The surface this antibody covers is a patchwork of helix, strand and loop, where tryptophans and aliphatic side chains lie beside a few acidic ones. It belongs to a Fis family transcriptional regulator from Alteromonadales, possibly a single domain of it.

Our target is: MRKTDKKLDNNIRKILNEVCETALSQVEGFIWLTHQVSYDNFPETLYIMCAFEFNNDLDEAKRLKKDKLISDLICKKLAHINIKIKADKQVGFDTQQNCDSQNNGNWLQRLKLKR

We start from this Fv: VH: DVQLQESGPSLVKPSQTLSLTCSVTGDSMSDIAWSWIRKFPGNRLEYMGYVINEDNKDYNPSLKSRISITRDTSKNQYYLDLNSVTTEDTATYYCANRRLRYWGQGTLVTVSA VL: DIVLTQSPATLSVTPGNSVSLSCRASQSVIHSLHWYQQKSHESPRLLIKYAALRASGIPSRFSGSGSGTDFTLSINSVETEDFGMYFCQQSFESNYTFGGGTKLEIK

Structure prediction before any mutation:
Amino acid sequence: MRKTDKKLDNNIRKILNEVCETALSQVEGFIWLTHQVSYDNFPETLYIMCAFEFNNDLDEAKRLKKDKLISDLICKKLAHINIKIKADKQVGFDTQQNCDSQNNGNWLQRLKLKR
Amino acid sequence: DVQLQESGPSLVKPSQTLSLTCSVTGDSMSDIAWSWIRKFPGNRLEYMGYVINEDNKDYNPSLKSRISITRDTSKNQYYLDLNSVTTEDTATYYCANRRLRYWGQGTLVTVSA
Amino acid sequence: DIVLTQSPATLSVTPGNSVSLSCRASQSVIHSLHWYQQKSHESPRLLIKYAALRASGIPSRFSGSGSGTDFTLSINSVETEDFGMYFCQQSFESNYTFGGGTKLEIK
């Protein structure tokens, strides 16, 4: 990883940690988020996965538009550091419940598949 | 609320099969998988595995050759069978849901001649 | 297997003081790390789920932080009922593992 890529990755991580803290406090059932990126084709390769504990939590969040609240916040904060993403393609949502049922709880395996 | 209770023998001889039952009362719509955990003397915890149904279960690789976890949905019961036990299998055995939010009280099983 | 290393093994504290317990993972578990308390003759009790979320009914003096490989459980103003064993546990892989524990004892 190049020195400039490492600095950029650190800035993205700081921004996404702020989003995570906000989502933990404001969105019921949200548990964490993580990102995947390749700096060879940035920012198009940046992908943010937001995890909820149960399927019902995610369904209710979508009904109340809390998923849009999270994706809008991600886009807004990344824009402050001159990173523009397309939320409909670069922000995704998943659940621990589906990871358990479909991947035996193995997020390492599941995250490779969700891009 | 979900309540879990372990039952079975407190003493098992070496080379025999350790068999325990977990009885579940109450229910949560989100809890479809059930686990066994054990705590050795010296406070080391070991996750043993879980069961959802006959086709969806998984075991700790270190126990894979000797362990079976099964369920009887008509009785709301889950079972642990651990074959060919040695004194090193002496532990307190807990049943719990997959996410380890609800635990039984634990049952001490001693393996001794 | 993902190895969780807890430190210190024993932590002696006078009630009213604050403490921090460390859990370090051999590889990233993102936020899939949980903290349990176990007192003598009791079952483990969930304190913190997903690194930072307090479980239902857990006093606010318990808090968690960290992500990836380095995690901390903090207890502000330790009370006498807090003494006992503390374990971290990862759920990032299907084969869950636990840390070796930290014993919190009265100084």

Every structure and binding effect here is computed rather than measured. HC and LC mark the antibody's heavy and light chains, each numbered sequentially; residues without either mark belong to the target. Each round is compared with the parent sequence, the best so far, which changes only when a variant beats it.

We begin in CDR-L3 with LC F92I, and predicted binding is much stronger. The phenylalanine rests against target W107, L108 and L111, with a backbone hydrogen bond to W107. Isoleucine keeps all of that except L111, while HC R99 loses its salt bridge to E53. The contacts alone don't explain the gain, though a compact, branched side chain may fit better. This becomes the parent sequence.

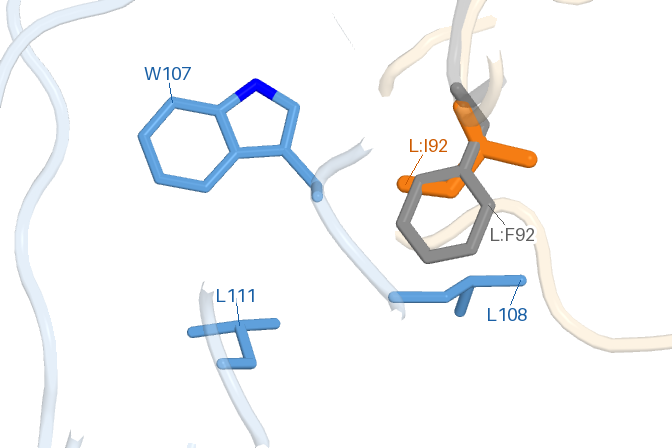
LC F92I beside target W107, L108 and L111, with the old side chain in gray, the new one in orange and target residues in blue. Throughout, dashed lines are the polar contacts of just the one model drawn; only those that persist from model to model count as bonds in the text.

Next is LC Y50I, in CDR-L2. Of the two, the parent sequence is predicted to be the far better binder. The tyrosine lies across target I31, W32 and E53, whereas the variant cannot be placed reliably. Isoleucine presumably cannot replace that broad aromatic face.

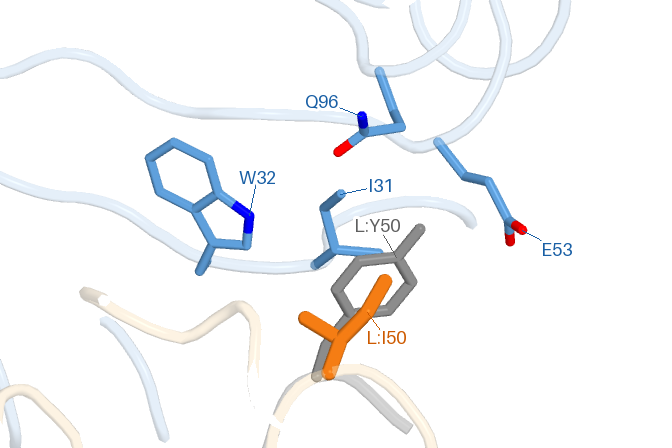
LC Y50I with target I31, W32, E53 and Q96.

For LC S28D, in CDR-L1, predicted affinity is essentially unaltered. Serine and aspartate both just graze target L108, so the added charge probably sits too far out to matter.

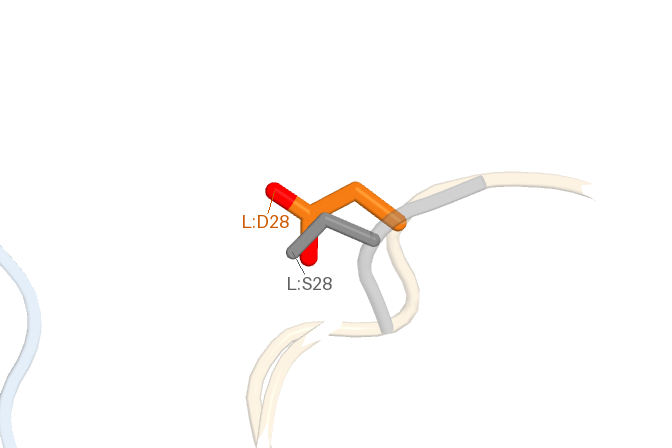
LC S28D, with no target residue near enough to be drawn.

Once HC S30N/R98E and LC I30S/Y50R are introduced, the modelled interaction weakens sharply, and no dependable pose emerges. In the parent sequence, HC S30 makes no lasting contact, but HC R98 meets target D100 and N104, LC I30 covers W32 and T34, and LC Y50 spans the strand. An acid near D100 or the loss of either packing side chain could be responsible.

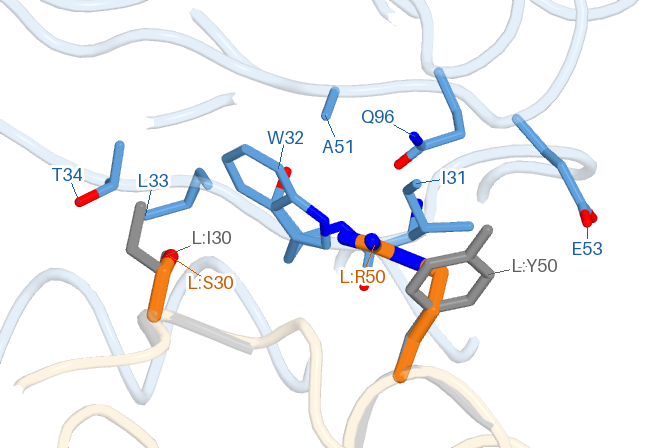
LC Y50R and LC I30S laid onto the earlier pose, near target I31, W32, T34 and E53.

Binding after HC R98Y and LC I30S/H31M/E93N is predicted to be much weaker, again without a trustworthy pose. These substitutions remove the arginine that hydrogen-bonds to the target N104 backbone, replace both CDR-L1 residues lying on W32, and neutralize a glutamate that skims G105, N106 and L108. We cannot apportion the blame.

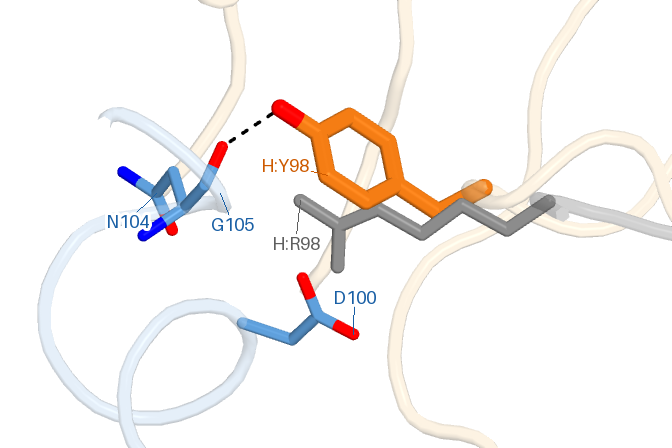
HC R98Y near target D100, N104 and G105.

Now take HC Y50I/R98Y with LC I30T/S32N. The prediction favors the parent sequence by a wide margin. Both heavy-chain substitutions forfeit hydrogen bonds to target N104, and LC T30 only brushes W32 and T34. LC N32 does settle against W32, and CDR-L3 engages L108 more closely, but apparently not enough to compensate.

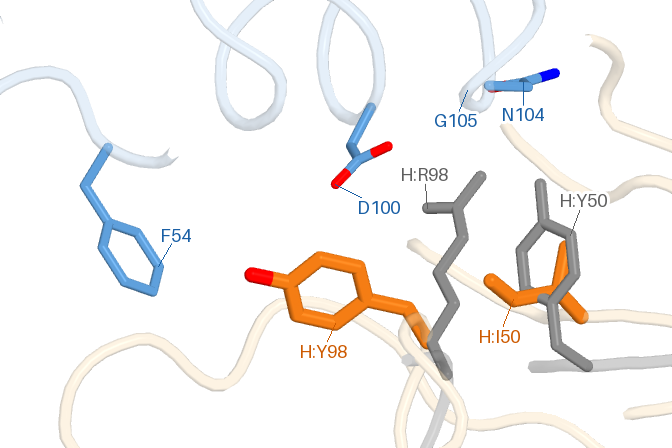
HC R98Y and HC Y50I with target F54, D100, N104 and G105.

With LC I92L, predicted affinity is severely compromised. Leucine retains the backbone hydrogen bond to target W107 and the contact with L108, but no longer packs against the tryptophan. Even the return of the HC R99 salt bridge to E53 does not rescue it. Since these side chains are isomers, the position of the branch seems to be what counts.

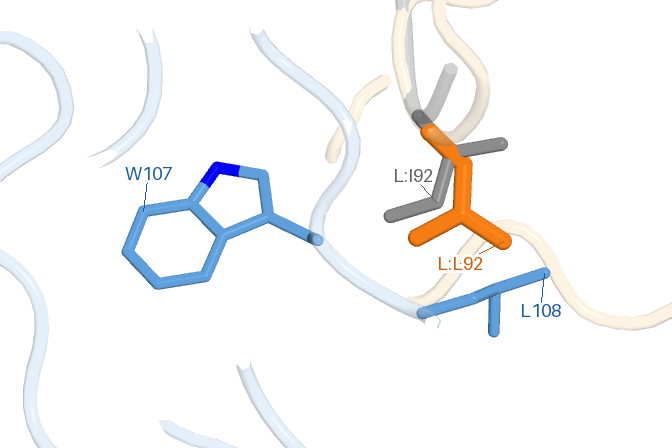
LC I92L beside target W107 and L108.

When LC H31G goes into CDR-L1, the computed interaction strengthens greatly. Histidine leans on target W32, and glycine hardly reaches it, yet neighboring LC S32 now hydrogen-bonds to that tryptophan, while LC Y50 loses contact with it. Removing the side chain may let the loop settle more comfortably against the strand. We carry this substitution forward.

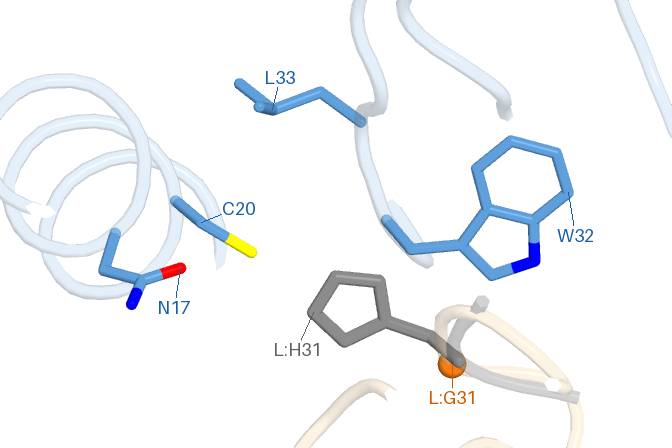
LC H31G with target N17, C20, W32 and L33.

After the reversion LC I92F, binding is expected to be weaker. Phenylalanine keeps the contacts with target W107 and L108 and reaches L111 again. As in the first round, touching more of the target brings no advantage, which suggests that fit matters more than reach here.

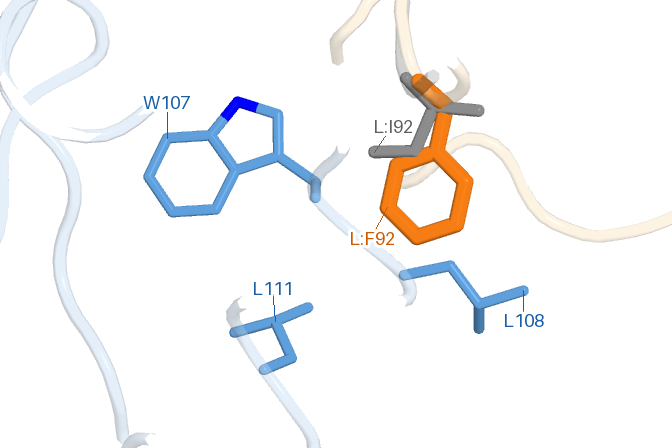
LC I92F against target W107, L108 and L111.

The next variant carries HC R98H and LC S32E/A52R/L53I, and it is a better predicted binder than the parent sequence. LC E32 hydrogen-bonds to and nestles against both target W32 and W107, where serine bonded only to W32. LC R52 turns a glancing contact with L24 into real packing, and reaches along the helix to hydrogen-bond with N17 and form a salt bridge with E21.

LC I53 covers L24 and I31 as leucine did, and HC H98 gives up the hydrogen bond to N104. Elsewhere, LC I92 gains a backbone hydrogen bond to L108. The new polar contacts plausibly drive the gain, but none is tested alone, and all the substitutions enter the parent sequence together.

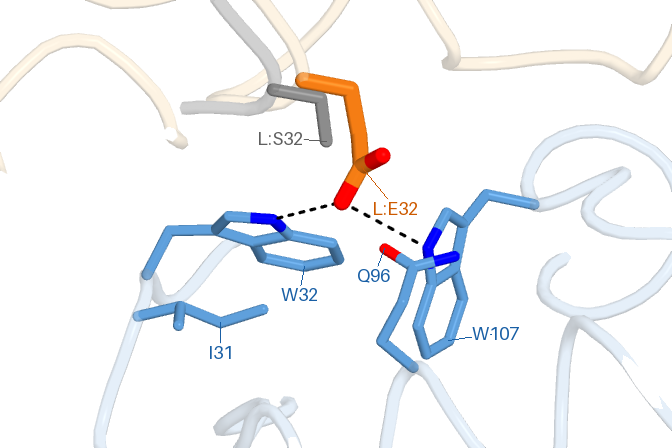
LC S32E among target I31, W32, Q96 and W107.

For HC H98N, in CDR-H3, computed affinity stays about level. Histidine only skirts target D100 and N104, and asparagine only D100. HC R101 gains a salt bridge to E53 as HC Y50 loosens against N104, with no evident net effect.

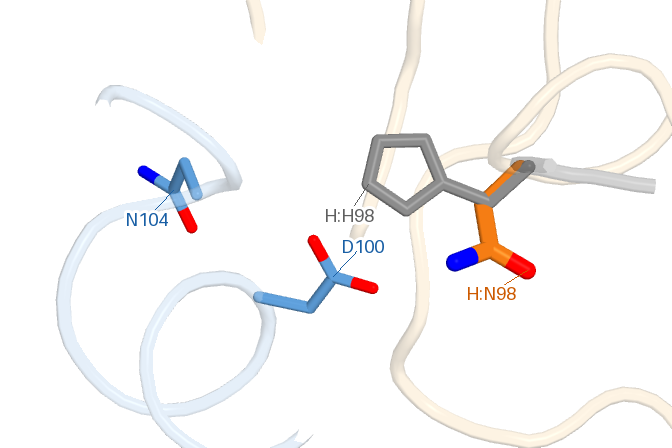
HC H98N near target D100 and N104.

Introduce HC R99K and LC R52A/S91F/I92Q, and the predicted interaction weakens drastically. HC K99 preserves the salt bridge to target D100 but lets go of Q96. LC A52 abandons N17 and E21, LC F91 merely grazes G105, and LC Q92 loses the backbone hydrogen bonds and the packing against W107. LC E32 also ends up near the like charge of D100. Any of these could contribute.

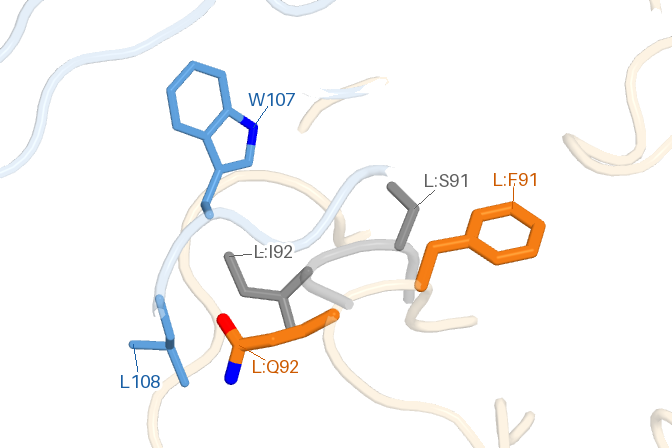
LC I92Q and LC S91F beside target W107 and L108.

Binding after HC M29I and LC I30V/E32Q/E93T is modelled as about the same. HC position 29 stays off the interface, and LC V30 still covers target W32 and T34. LC Q32 remains against both tryptophans but hydrogen-bonds to Q96 instead, while LC T93 adds contact with N106. The charge at LC position 32 may be dispensable, at least in this company.

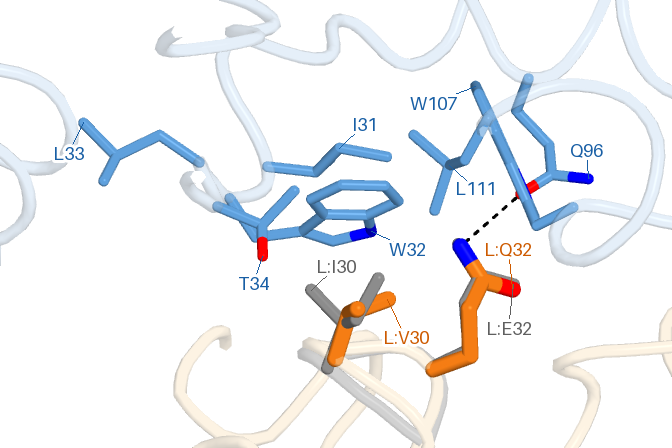
LC E32Q and LC I30V with target W32, T34, Q96 and W107.

Between LC E93T alone and the parent sequence, neither is the clearly better predicted binder. Threonine touches target N106 as well as L108, but LC I92 loses its backbone hydrogen bond to L108. The two effects may cancel.

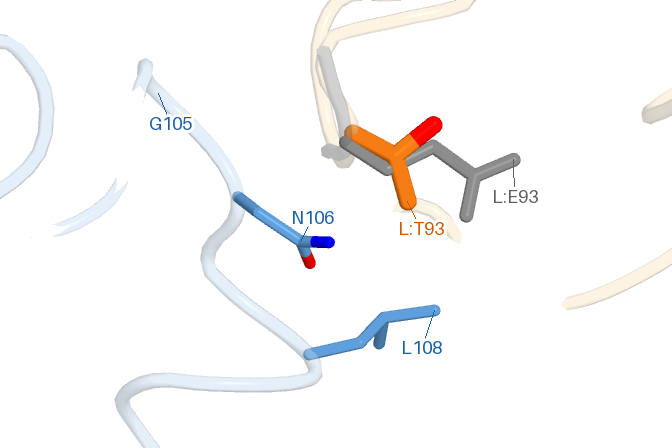
LC E93T alongside target G105, N106 and L108.

With LC I30R, expected affinity falls steeply. Isoleucine sits on target W32 and T34, and the arginine variant finds no convincing pose. A long, charged side chain is probably ill suited to this largely nonpolar spot.

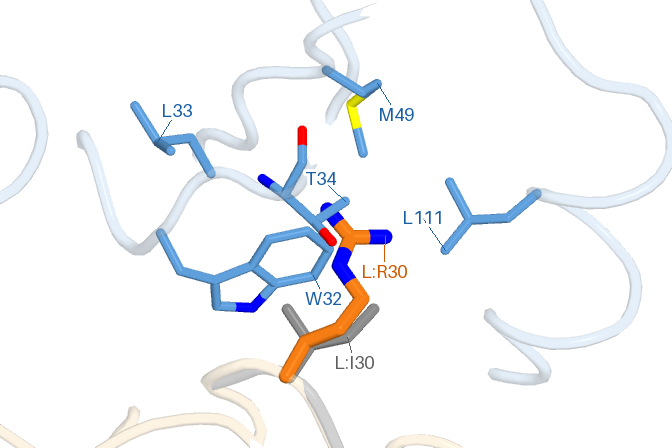
LC I30R laid onto the earlier pose, near target W32, L33, T34 and L111.

With LC I30V, the modelled interaction persists essentially unaltered. Valine contacts target W32 and T34 just as isoleucine does, so a slightly shorter, branched hydrocarbon appears sufficient.

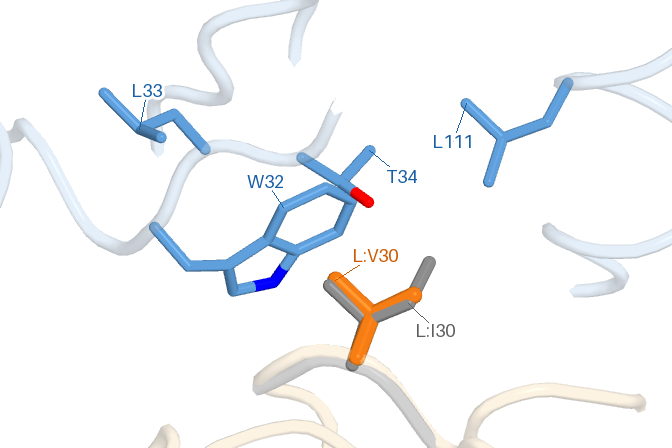
LC I30V against target W32, L33, T34 and L111.

Predicted binding after LC G31D is far weaker. Glycine sits just at the edge of target W32, and with aspartate the complex cannot be modelled with confidence. Together with the histidine result, this suggests little room for a side chain, or a backbone shape that needs glycine.

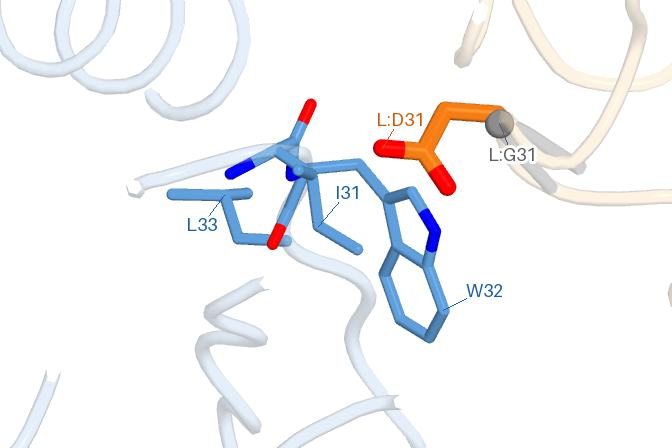
LC G31D laid onto the earlier pose, beside target I31, W32 and L33.

The framework substitution LC K49R and the parent sequence come out about even in predicted binding. Arginine keeps the salt bridge to target E53, although LC Y50 slips off W32. Either positive side chain seems to serve.

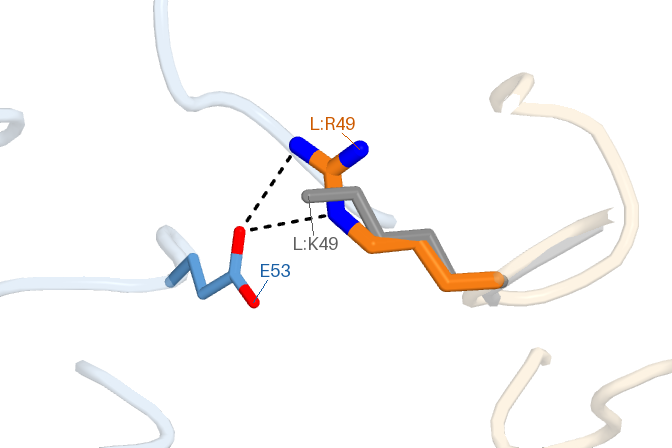
LC K49R with target E53.

So the best design is the one from round ten, carrying HC R98H and LC H31G/S32E/A52R/L53I/F92I. It is predicted to bind far better than the starting Fv, with a confidently modelled interface.

Its sequence is: VH: DVQLQESGPSLVKPSQTLSLTCSVTGDSMSDIAWSWIRKFPGNRLEYMGYVINEDNKDYNPSLKSRISITRDTSKNQYYLDLNSVTTEDTATYYCANHRLRYWGQGTLVTVSA VL: DIVLTQSPATLSVTPGNSVSLSCRASQSVIGELHWYQQKSHESPRLLIKYARIRASGIPSRFSGSGSGTDFTLSINSVETEDFGMYFCQQSIESNYTFGGGTKLEIK

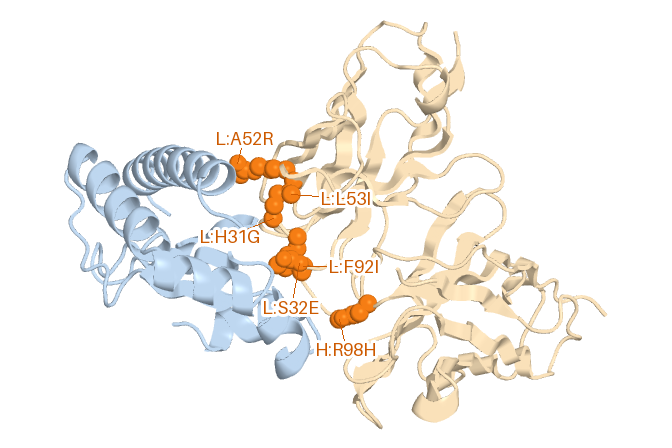
The whole final complex, with the target in pale blue, the binder in pale orange and side chains that differ from the start as orange spheres.

What does this target want? The predictions favor a binder that gathers around W32 and W107, mainly through the light chain. That means isoleucine or valine at LC 30, glycine at LC 31, tyrosine at LC 50, and isoleucine at LC 92, where side chain and backbone both engage W107 and L108. At LC 32, glutamate spans the tryptophans, and glutamine may do as well.

Around that core, the favored models pair positive side chains with the target's acids: LC R52 with E21, lysine or arginine at LC 49 with E53, and HC R99 with D100. LC I53 covers L24 and I31, and HC Y50 hydrogen-bonds to N104. Of these, only LC 49 is varied alone, so the rest are less certain. LC 28, LC 93 and HC 98 show some tolerance.

The predictions argue against arginine at LC 30, histidine or aspartate at LC 31, isoleucine at LC 50, and leucine or phenylalanine at LC 92. Near these tryptophans, they appear to favor a precise fit over a larger side chain.